# Shaping a minibinder against a Streptomyces inositol monophosphatase

The target is an inositol monophosphatase from Streptomyces, or possibly one domain of it.

Target sequence: MRTWSGHRAHVTERTSTRGARTQALNPAGWPEELLTALHRQVFLMASMGCIVDLVTGRADAVVIAGPPMGYEDVAPLPVIVSEAGGRVTDLDGTSVLQGDMTVLATNGLLHEAMLDLVEGLPRSRDLHALDDAV

Starting minibinder, 79 residues: SIKEFLKKKSDKLFVKLFRLFSEYVELAKGNEEAENKIVILFFEFNDAKEENDLSEEEMSELIEEYIPKIKEMIKEIQQ

In silico complex, binder last:
Amino acid sequence: MRTWSGHRAHVTERTSTRGARTQALNPAGWPEELLTALHRQVFLMASMGCIVDLVTGRADAVVIAGPPMGYEDVAPLPVIVSEAGGRVTDLDGTSVLQGDMTVLATNGLLHEAMLDLVEGLPRSRDLHALDDAV
Amino acid sequence: SIKEFLKKKSDKLFVKLFRLFSEYVELAKGNEEAENKIVILFFEFNDAKEENDLSEEEMSELIEEYIPKIKEMIKEIQQ
């Protein structure tokens, strides 16, 4: 029973970003630099399962680079993912409720390395700045 | 920098492939059969990519194999 229950709601134990199954939510508008940086290190997939795949061990990480996420979409994620042994921040490594609607969710072991991959790369905030560039 | 981005042909091919994957995922939304098709294709692609340390040419060839596959799937779902 414990072993069976533990396997149902558990993130992976992958420690290397190379080949890490990483799901991109709503990736159509992602900057090419972000896609390329992730592709070179991880196995990047367009996701339909996202957080469910992370917490059931079918993926190692999930990346959300910006809109159209709302607070209702992000608010439950820290609890859901931490109960499965994972970790959630925005792409700057701070609380997902801090305002730019980006999310990094991982198995925990990959988290710092994944933050390093995406730090300084274009996000949805850069696209919003272009909105105002009249 | 731009020169780093243009350094690998396979990176440009992957961006093209991934845009097509993303397009199909949007078309398949709410269609369980279509969603299953893209999941299978993506696992096949990732298994091939992970199985060996692919050279730049091998990676390019792998990606070029998958571009027609996903294009055909997009065509079929748009009937």

The site on the target includes a helix bearing Glu32, Leu35, His39 and Arg40, a strand from Phe43 to Ser47, and loop residues such as Arg18, Pro27 and Met48. The binder faces it mainly with its first two helices. All structures and binding changes described here are computational predictions, not experimental observations.

## Glutamate 50 to arginine

Glu50, on the binder's second helix, only grazes the target's Gly19 and Phe43. What happens when arginine reverses its charge?

The mutant ranks lower than the starting design. Arg50 finds no lasting contact, and its positive charge may be unwelcome near the target's Arg18.

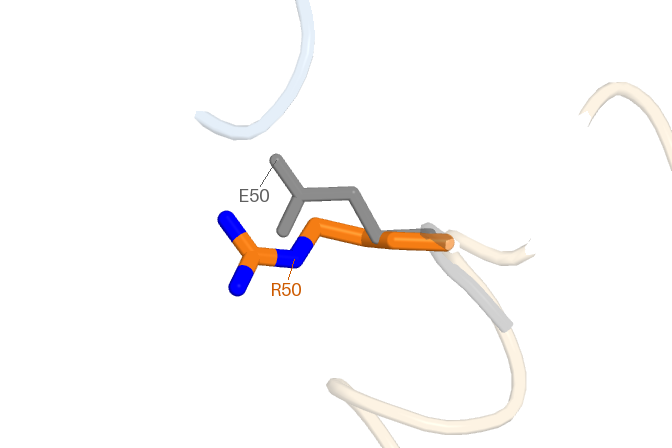
Glutamate 50 (gray) to arginine (orange), with the old binder laid onto the new pose and no target residue, otherwise blue, near enough to draw. These views use one predicted model apiece and draw its polar contacts as dashes; some don't hold up in repeat predictions, and the text doesn't count them.

## Valine 15 to tyrosine and phenylalanine 18 to asparagine

On the binder's first helix, Val15 rests against target Glu32 and Leu35, while Phe18 nestles among target Ala24, Pro27, Leu35, Leu44, Met45 and Ala46. How do tyrosine at 15 and asparagine at 18 fare?

The pair is predicted to be severely damaging, and the binder can no longer be placed reliably. Taking a ring out of a hydrophobic pocket is a likely cause, though crowding by the tyrosine could also contribute.

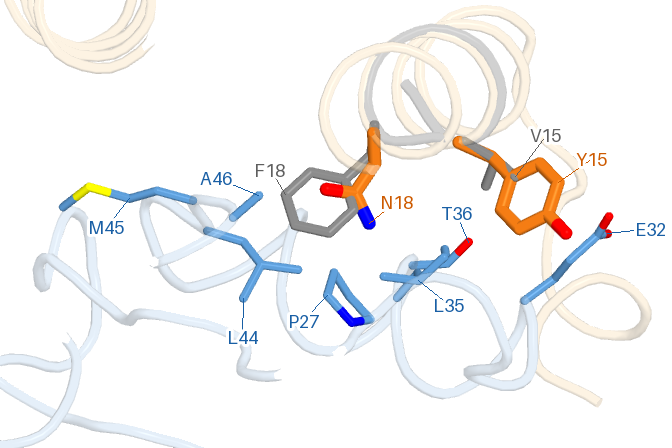
Valine 15 to tyrosine and phenylalanine 18 to asparagine, laid onto the earlier pose beside target Pro27, Glu32, Leu35, Leu44 and Met45.

## Phenylalanine 14 to serine

The binder's Phe14, a turn from Phe18, lies against target His39 and Leu44. What does a small, polar serine do here?

The modelled interaction gets much weaker, again with no dependable arrangement of the complex. Serine probably leaves bare a hydrophobic surface that the ring covers.

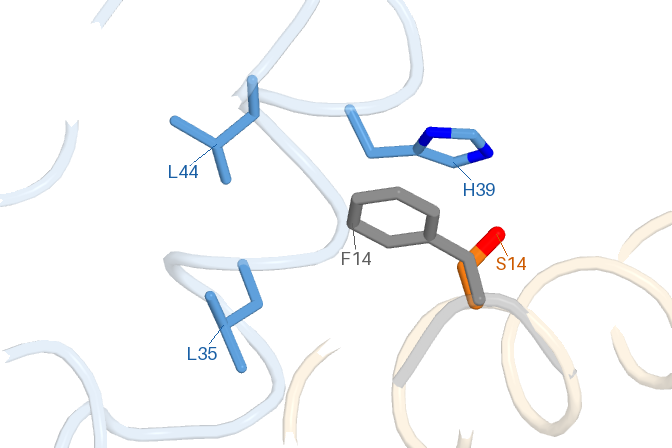
Phenylalanine 14 to serine, laid onto the earlier pose beside target Leu35, His39 and Leu44.

## Isoleucine 38 to methionine

Ile38, on the binder's second helix, just brushes target Met48. Does the longer reach of methionine matter?

The substitution is expected to hurt. Met38 does settle against the target's Met48, so the contacts do not explain the result.

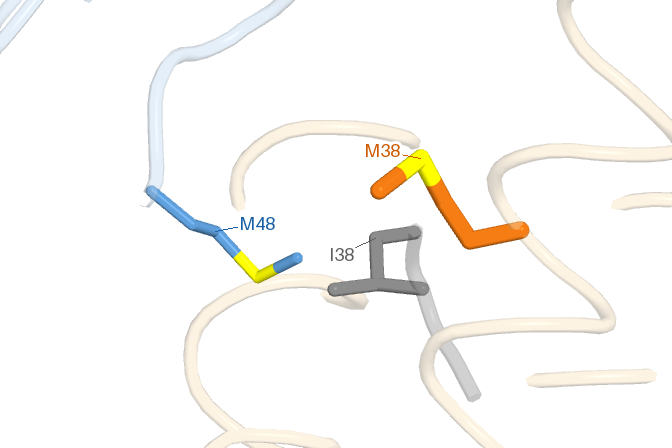
Isoleucine 38 to methionine, with target Met48.

## Serine 22 to aspartate and glutamate 35 to asparagine

The binder's Ser22 skims target Pro27, Ala28 and Ala46, and its Glu35 leans on target Met48. What follows when aspartate adds a charge at 22 and asparagine removes one at 35?

The pair is predicted to be tolerated, with no clear gain, so the starting design stays. Asp22 rests on target Pro27 and Asn35 keeps the Met48 contact, suggesting some latitude at this end of the site.

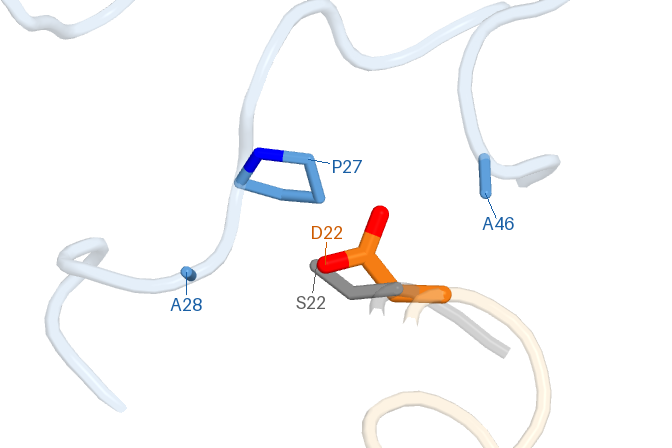
Serine 22 to aspartate, with target Pro27, Ala28 and Ala46.

## Phenylalanine 42 to glutamine

Phe42, on the binder's second helix, sits against Met45 in the target's strand. What comes of trading its ring for glutamine's amide?

The modelled interaction gets much stronger, and this mutant becomes the best design so far. Gln42 touches target Met45 and Ala46 and hydrogen-bonds to the Ala46 backbone, while the binder's Phe43 gains contact with Met45. The strand apparently offers a backbone group that an amide can satisfy and a phenyl ring cannot.

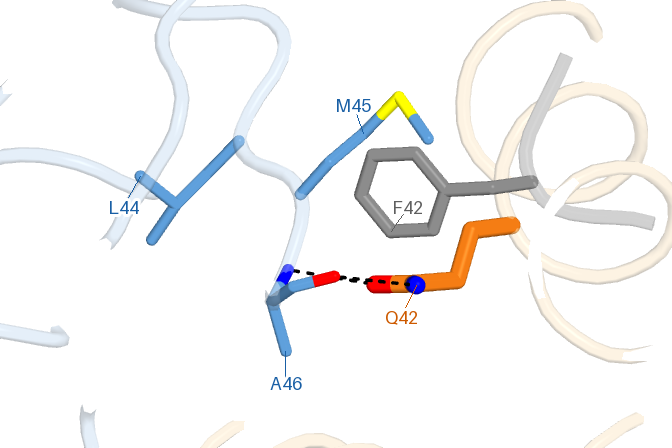
Phenylalanine 42 to glutamine, with target Leu44, Met45 and Ala46.

## Glutamine 42 to phenylalanine and methionine 59 to leucine

The binder's Gln42 now engages target Met45 and Ala46, while Met59, on its third helix, lightly touches target His39. How does phenylalanine at 42 fare alongside leucine at 59?

This mutant ranks far lower. Phe42 keeps only the Met45 contact, Leu59 has no steady partner, and binder Lys49 loses its bond to the backbone of target Val42. Losing the Ala46 hydrogen bond is the likeliest cause, though the leucine's share is not isolated.

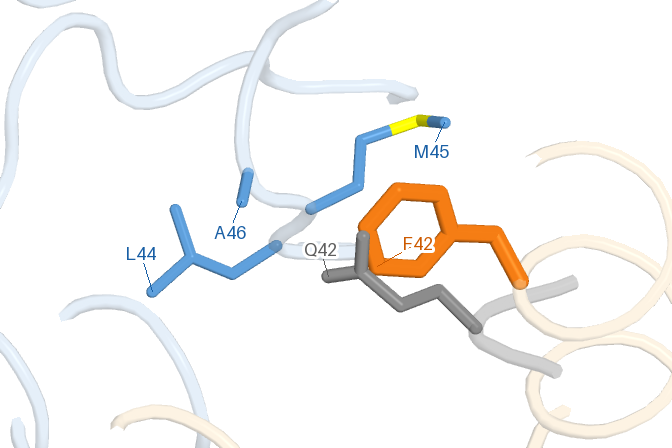
Glutamine 42 to phenylalanine, with target Leu44, Met45 and Ala46.

## Phenylalanine 18 to tryptophan

The binder's Phe18 occupies the pocket between the target's Pro27, Leu35 and strand. What does the larger ring of tryptophan do there?

It is predicted to be damaging. Trp18 keeps the same neighbors and bonds to the backbone of target Pro27, and binder Arg19 gains a salt bridge with target Glu32. However, Arg19 loses its bond to the backbone of target Trp30, and binder Val15 leaves target Leu35. The extra bulk may shift the first helix.

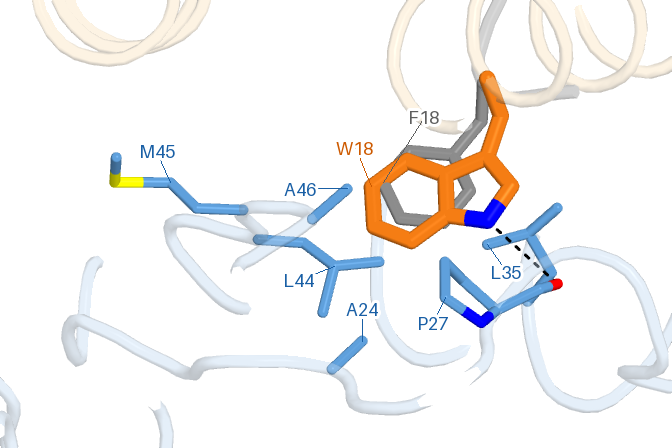
Phenylalanine 18 to tryptophan, with target Ala24, Pro27, Leu35, Leu44, Met45 and Ala46.

## Lysine 49 to tryptophan and glutamate 50 to tyrosine

The binder's Lys49 lies along target His39, hydrogen-bonding to its side chain and to the backbone of His39 and Val42. Binder Glu50 touches target Phe43. What if they become tryptophan and tyrosine, respectively?

The modelled interaction gets weaker. Tyr50 spreads over target Arg18, Gly19, Val42 and Phe43 and bonds to the backbone of Gln41 and Val42, but Trp49 merely rests on His39. Lysine's lost hydrogen bonds may outweigh the additions, although either substitution could be responsible.

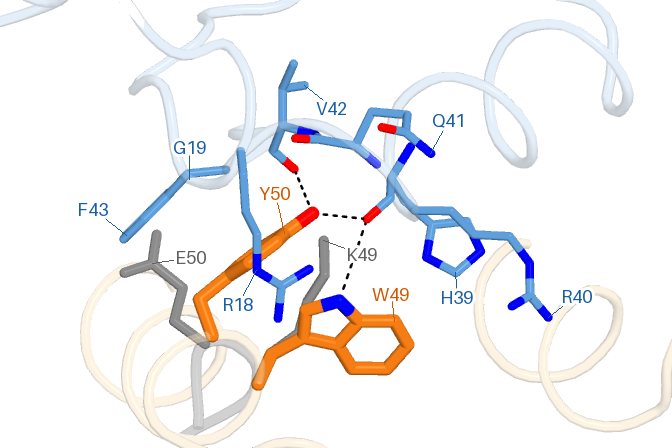
Lysine 49 to tryptophan and glutamate 50 to tyrosine, with target Arg18, Gly19 and His39 through Phe43.

## Glutamine 42 to isoleucine

The binder's Gln42 both covers target Met45 and bonds to the Ala46 backbone. How does a branched, nonpolar isoleucine compare?

It is expected to hurt greatly. Ile42 touches only Met45, and binder Val25 loses contact with target Ala46. Isoleucine and phenylalanine both rank far below glutamine, which points to the hydrogen bond as the valuable feature.

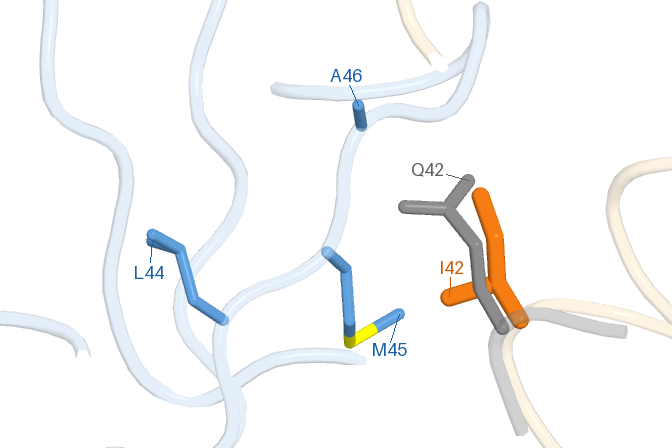
Glutamine 42 to isoleucine, with target Leu44, Met45 and Ala46.

## Phenylalanine 14 to leucine and glutamate 35 to lysine

The binder's Phe14 covers target His39 and Leu44, and its Glu35 meets target Met48. What is the effect of leucine at 14 together with lysine at 35?

The mutant ranks lower. Leu14 touches target Thr36 and His39 but misses Leu44, and Lys35 has no stable contact. Despite new contacts elsewhere, binder Phe18 loses target Ala24 and Ala46. Leucine may seat the helix less well than the ring does, though the lysine cannot be excluded.

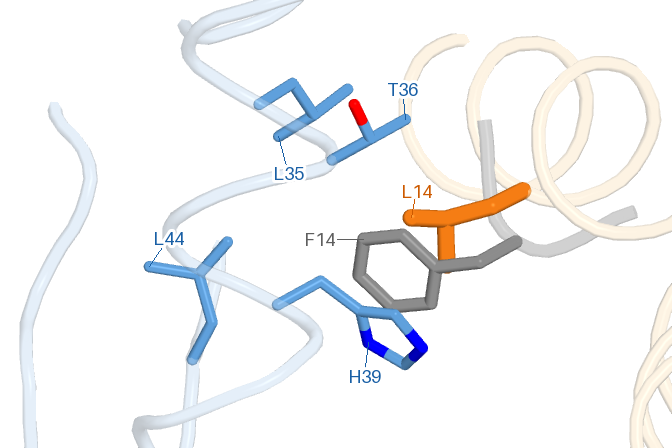
Phenylalanine 14 to leucine, with target Leu35, Thr36, His39 and Leu44.

## Glutamate 35 to arginine and phenylalanine 43 to methionine

The binder's Glu35 touches target Met48, while its Phe43 lies against the target's own Phe43 and Met45. What changes with arginine at 35 and methionine at 43?

The modelled interaction stays about the same, and neither substitution is kept. Met43 preserves both of the ring's contacts, Arg35 drifts off Met48, and binder Val25 picks up target Ser47. A flexible hydrophobic side chain seems adequate at 43.

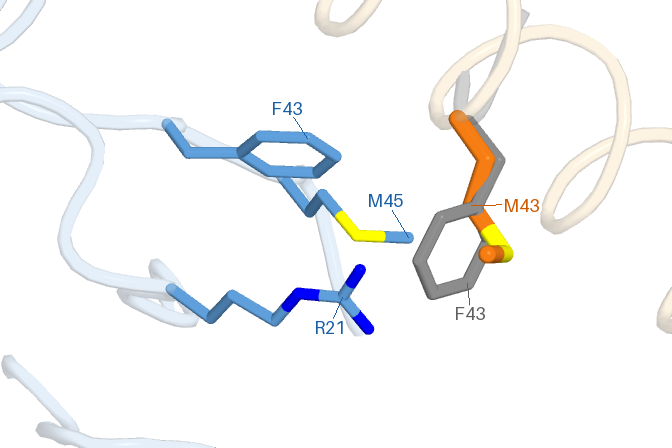
Phenylalanine 43 to methionine, with target Arg21, Phe43 and Met45.

## Asparagine 36 to glutamine and phenylalanine 45 to tyrosine

Neither Asn36 nor Phe45, both on the binder's second helix, contacts the target consistently. Do glutamine at 36 and tyrosine at 45 make a difference?

The pair is predicted to be advantageous and joins Gln42 in the best design so far. Tyr45 hydrogen-bonds to target His39, whose side chain no longer bonds to binder Lys49. Target Leu35 also gains binder Phe14 as a neighbor and loses Val15. Since Gln36 still has no steady contact, the new hydroxyl is the more plausible contributor, but no mutant separates the two.

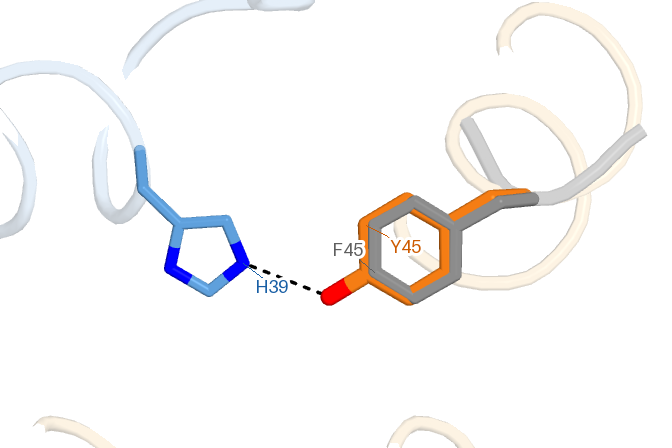
Phenylalanine 45 to tyrosine, with target His39.

## Serine 22 to aspartate and glutamate 50 to phenylalanine

In this design, binder Ser22 brushes target Pro27, Ala28 and Ala46, and binder Glu50 grazes target Arg18, Gly19 and Gln41 through Phe43. What do aspartate at 22 and phenylalanine at 50 bring?

Together they are expected to hurt. Asp22 presses on Pro27 and Phe50 firms up the glutamate's glancing contacts, while binder Val25 loses target Ser47. Aspartate is tolerated in its earlier pairing, so suspicion falls on the phenylalanine.

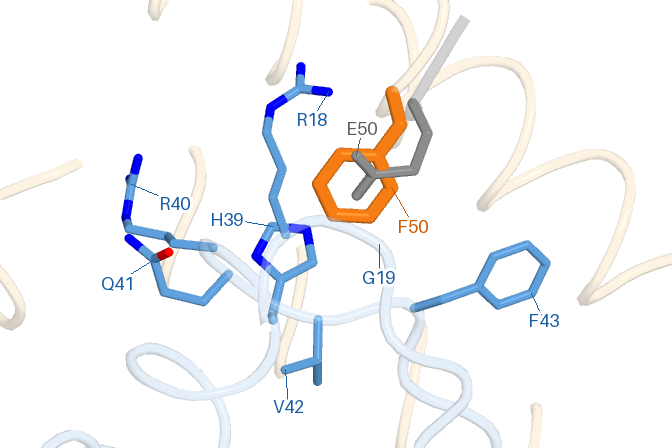
Glutamate 50 to phenylalanine in the double mutant, with target Arg18, Gly19 and His39 through Phe43.

## Glutamate 50 to phenylalanine

What if phenylalanine replaces the binder's Glu50, with its light touch on target Arg18, Gly19 and Gln41 through Phe43, and nothing else changes?

The mutant ranks lower than the best design so far, although Phe50 again lies snugly on those residues. Arginine, tyrosine and phenylalanine here all appear in lower-ranking mutants, perhaps because each removes a negative charge near target Arg18.

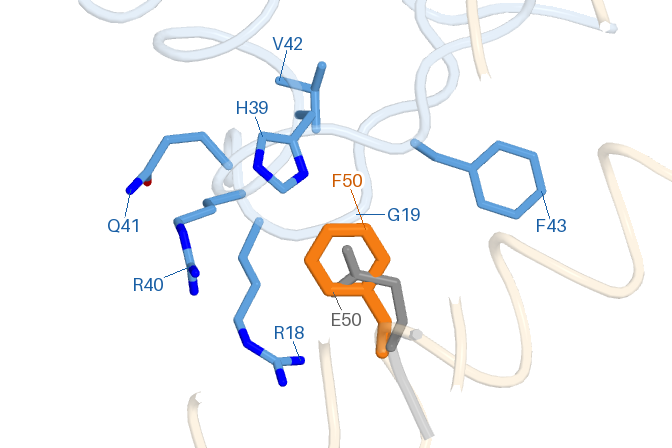
Glutamate 50 to phenylalanine alone, with target Arg18, Gly19 and His39 through Phe43.

## Lysine 49 to tyrosine

The binder's Lys49 still rests on target His39 and bonds to the backbone of His39 and Val42. How does tyrosine do in its place?

The substitution is predicted to be damaging. Tyr49 makes the same contacts, but among other shifts, binder Asn46 loses a bond to the backbone of target Leu44. As with tryptophan, a rigid, neutral ring may suit these backbone carbonyls less well than a flexible, charged amine.

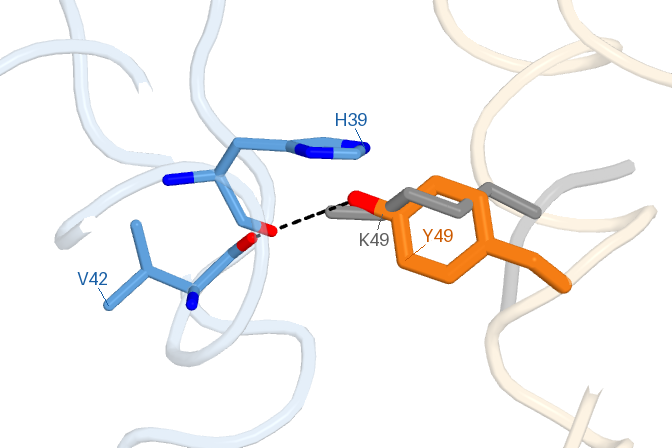
Lysine 49 to tyrosine, with target His39 and Val42.

## Asparagine 46 to tryptophan

The binder's Asn46, a turn from Gln42, touches target Phe43 and hydrogen-bonds to the Leu44 backbone. What happens with tryptophan here?

The modelled interaction weakens. Trp46 reaches target Gly19, Val42 and Phe43 but lacks the backbone bond, and binder Phe14 loses target Leu35. Added surface probably cannot repay a lost hydrogen bond to the strand.

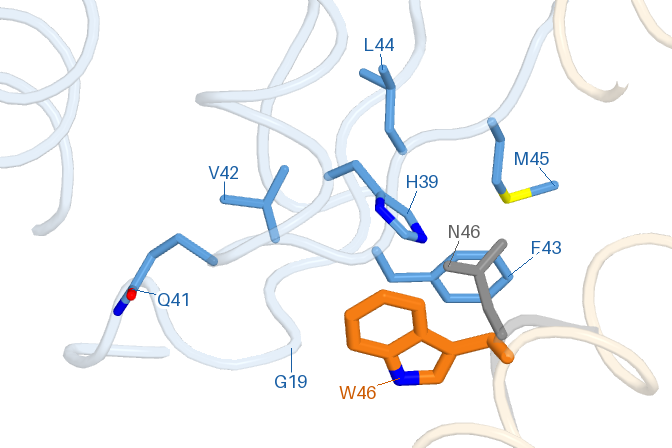
Asparagine 46 to tryptophan, with target Gly19, Val42, Phe43 and Leu44 among the residues drawn.

## What this target wants from a binder

The best design overall carries phenylalanine 42 to glutamine, asparagine 36 to glutamine and phenylalanine 45 to tyrosine. It ranks far higher than the start, and its interface is predicted with confidence.

Final sequence: SIKEFLKKKSDKLFVKLFRLFSEYVELAKGNEEAEQKIVILQFEYNDAKEENDLSEEEMSELIEEYIPKIKEMIKEIQQ

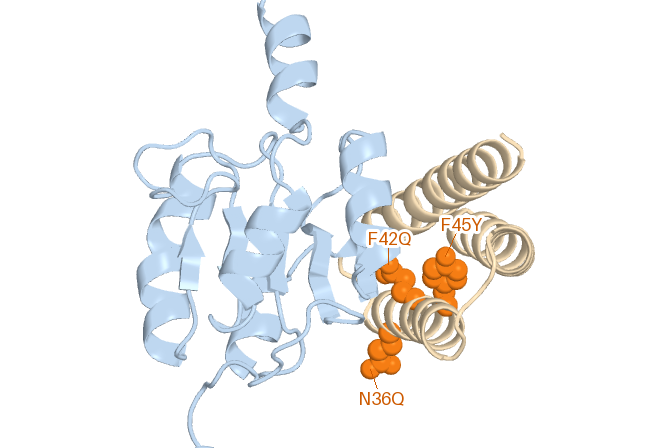
The whole final complex, with the target pale blue, the binder pale orange and the side chains that differ from the start as orange spheres.

On the binder's first helix, the predictions favor phenylalanines at 14 and 18, covering the hydrophobic patch around target Leu35 and Leu44. On the second, they favor well-placed polar groups: Gln42 and Asn46 for the backbone of target Ala46 and Leu44, Lys49 for the backbone of target His39 and Val42, and probably Tyr45 for the His39 side chain. Glutamate remains the preferred residue at binder position 50, while 22, 35 and 43 appear more permissive, judging from paired substitutions.

The predictions disfavor small polar residues in place of the first helix's anchoring rings, tryptophan at 18, methionine at 38, nonpolar residues at 42, and the bulky aromatics tried at 46, 49 and 50. Along this target's strand, they reward hydrogen bonds to the backbone more than extra contact surface.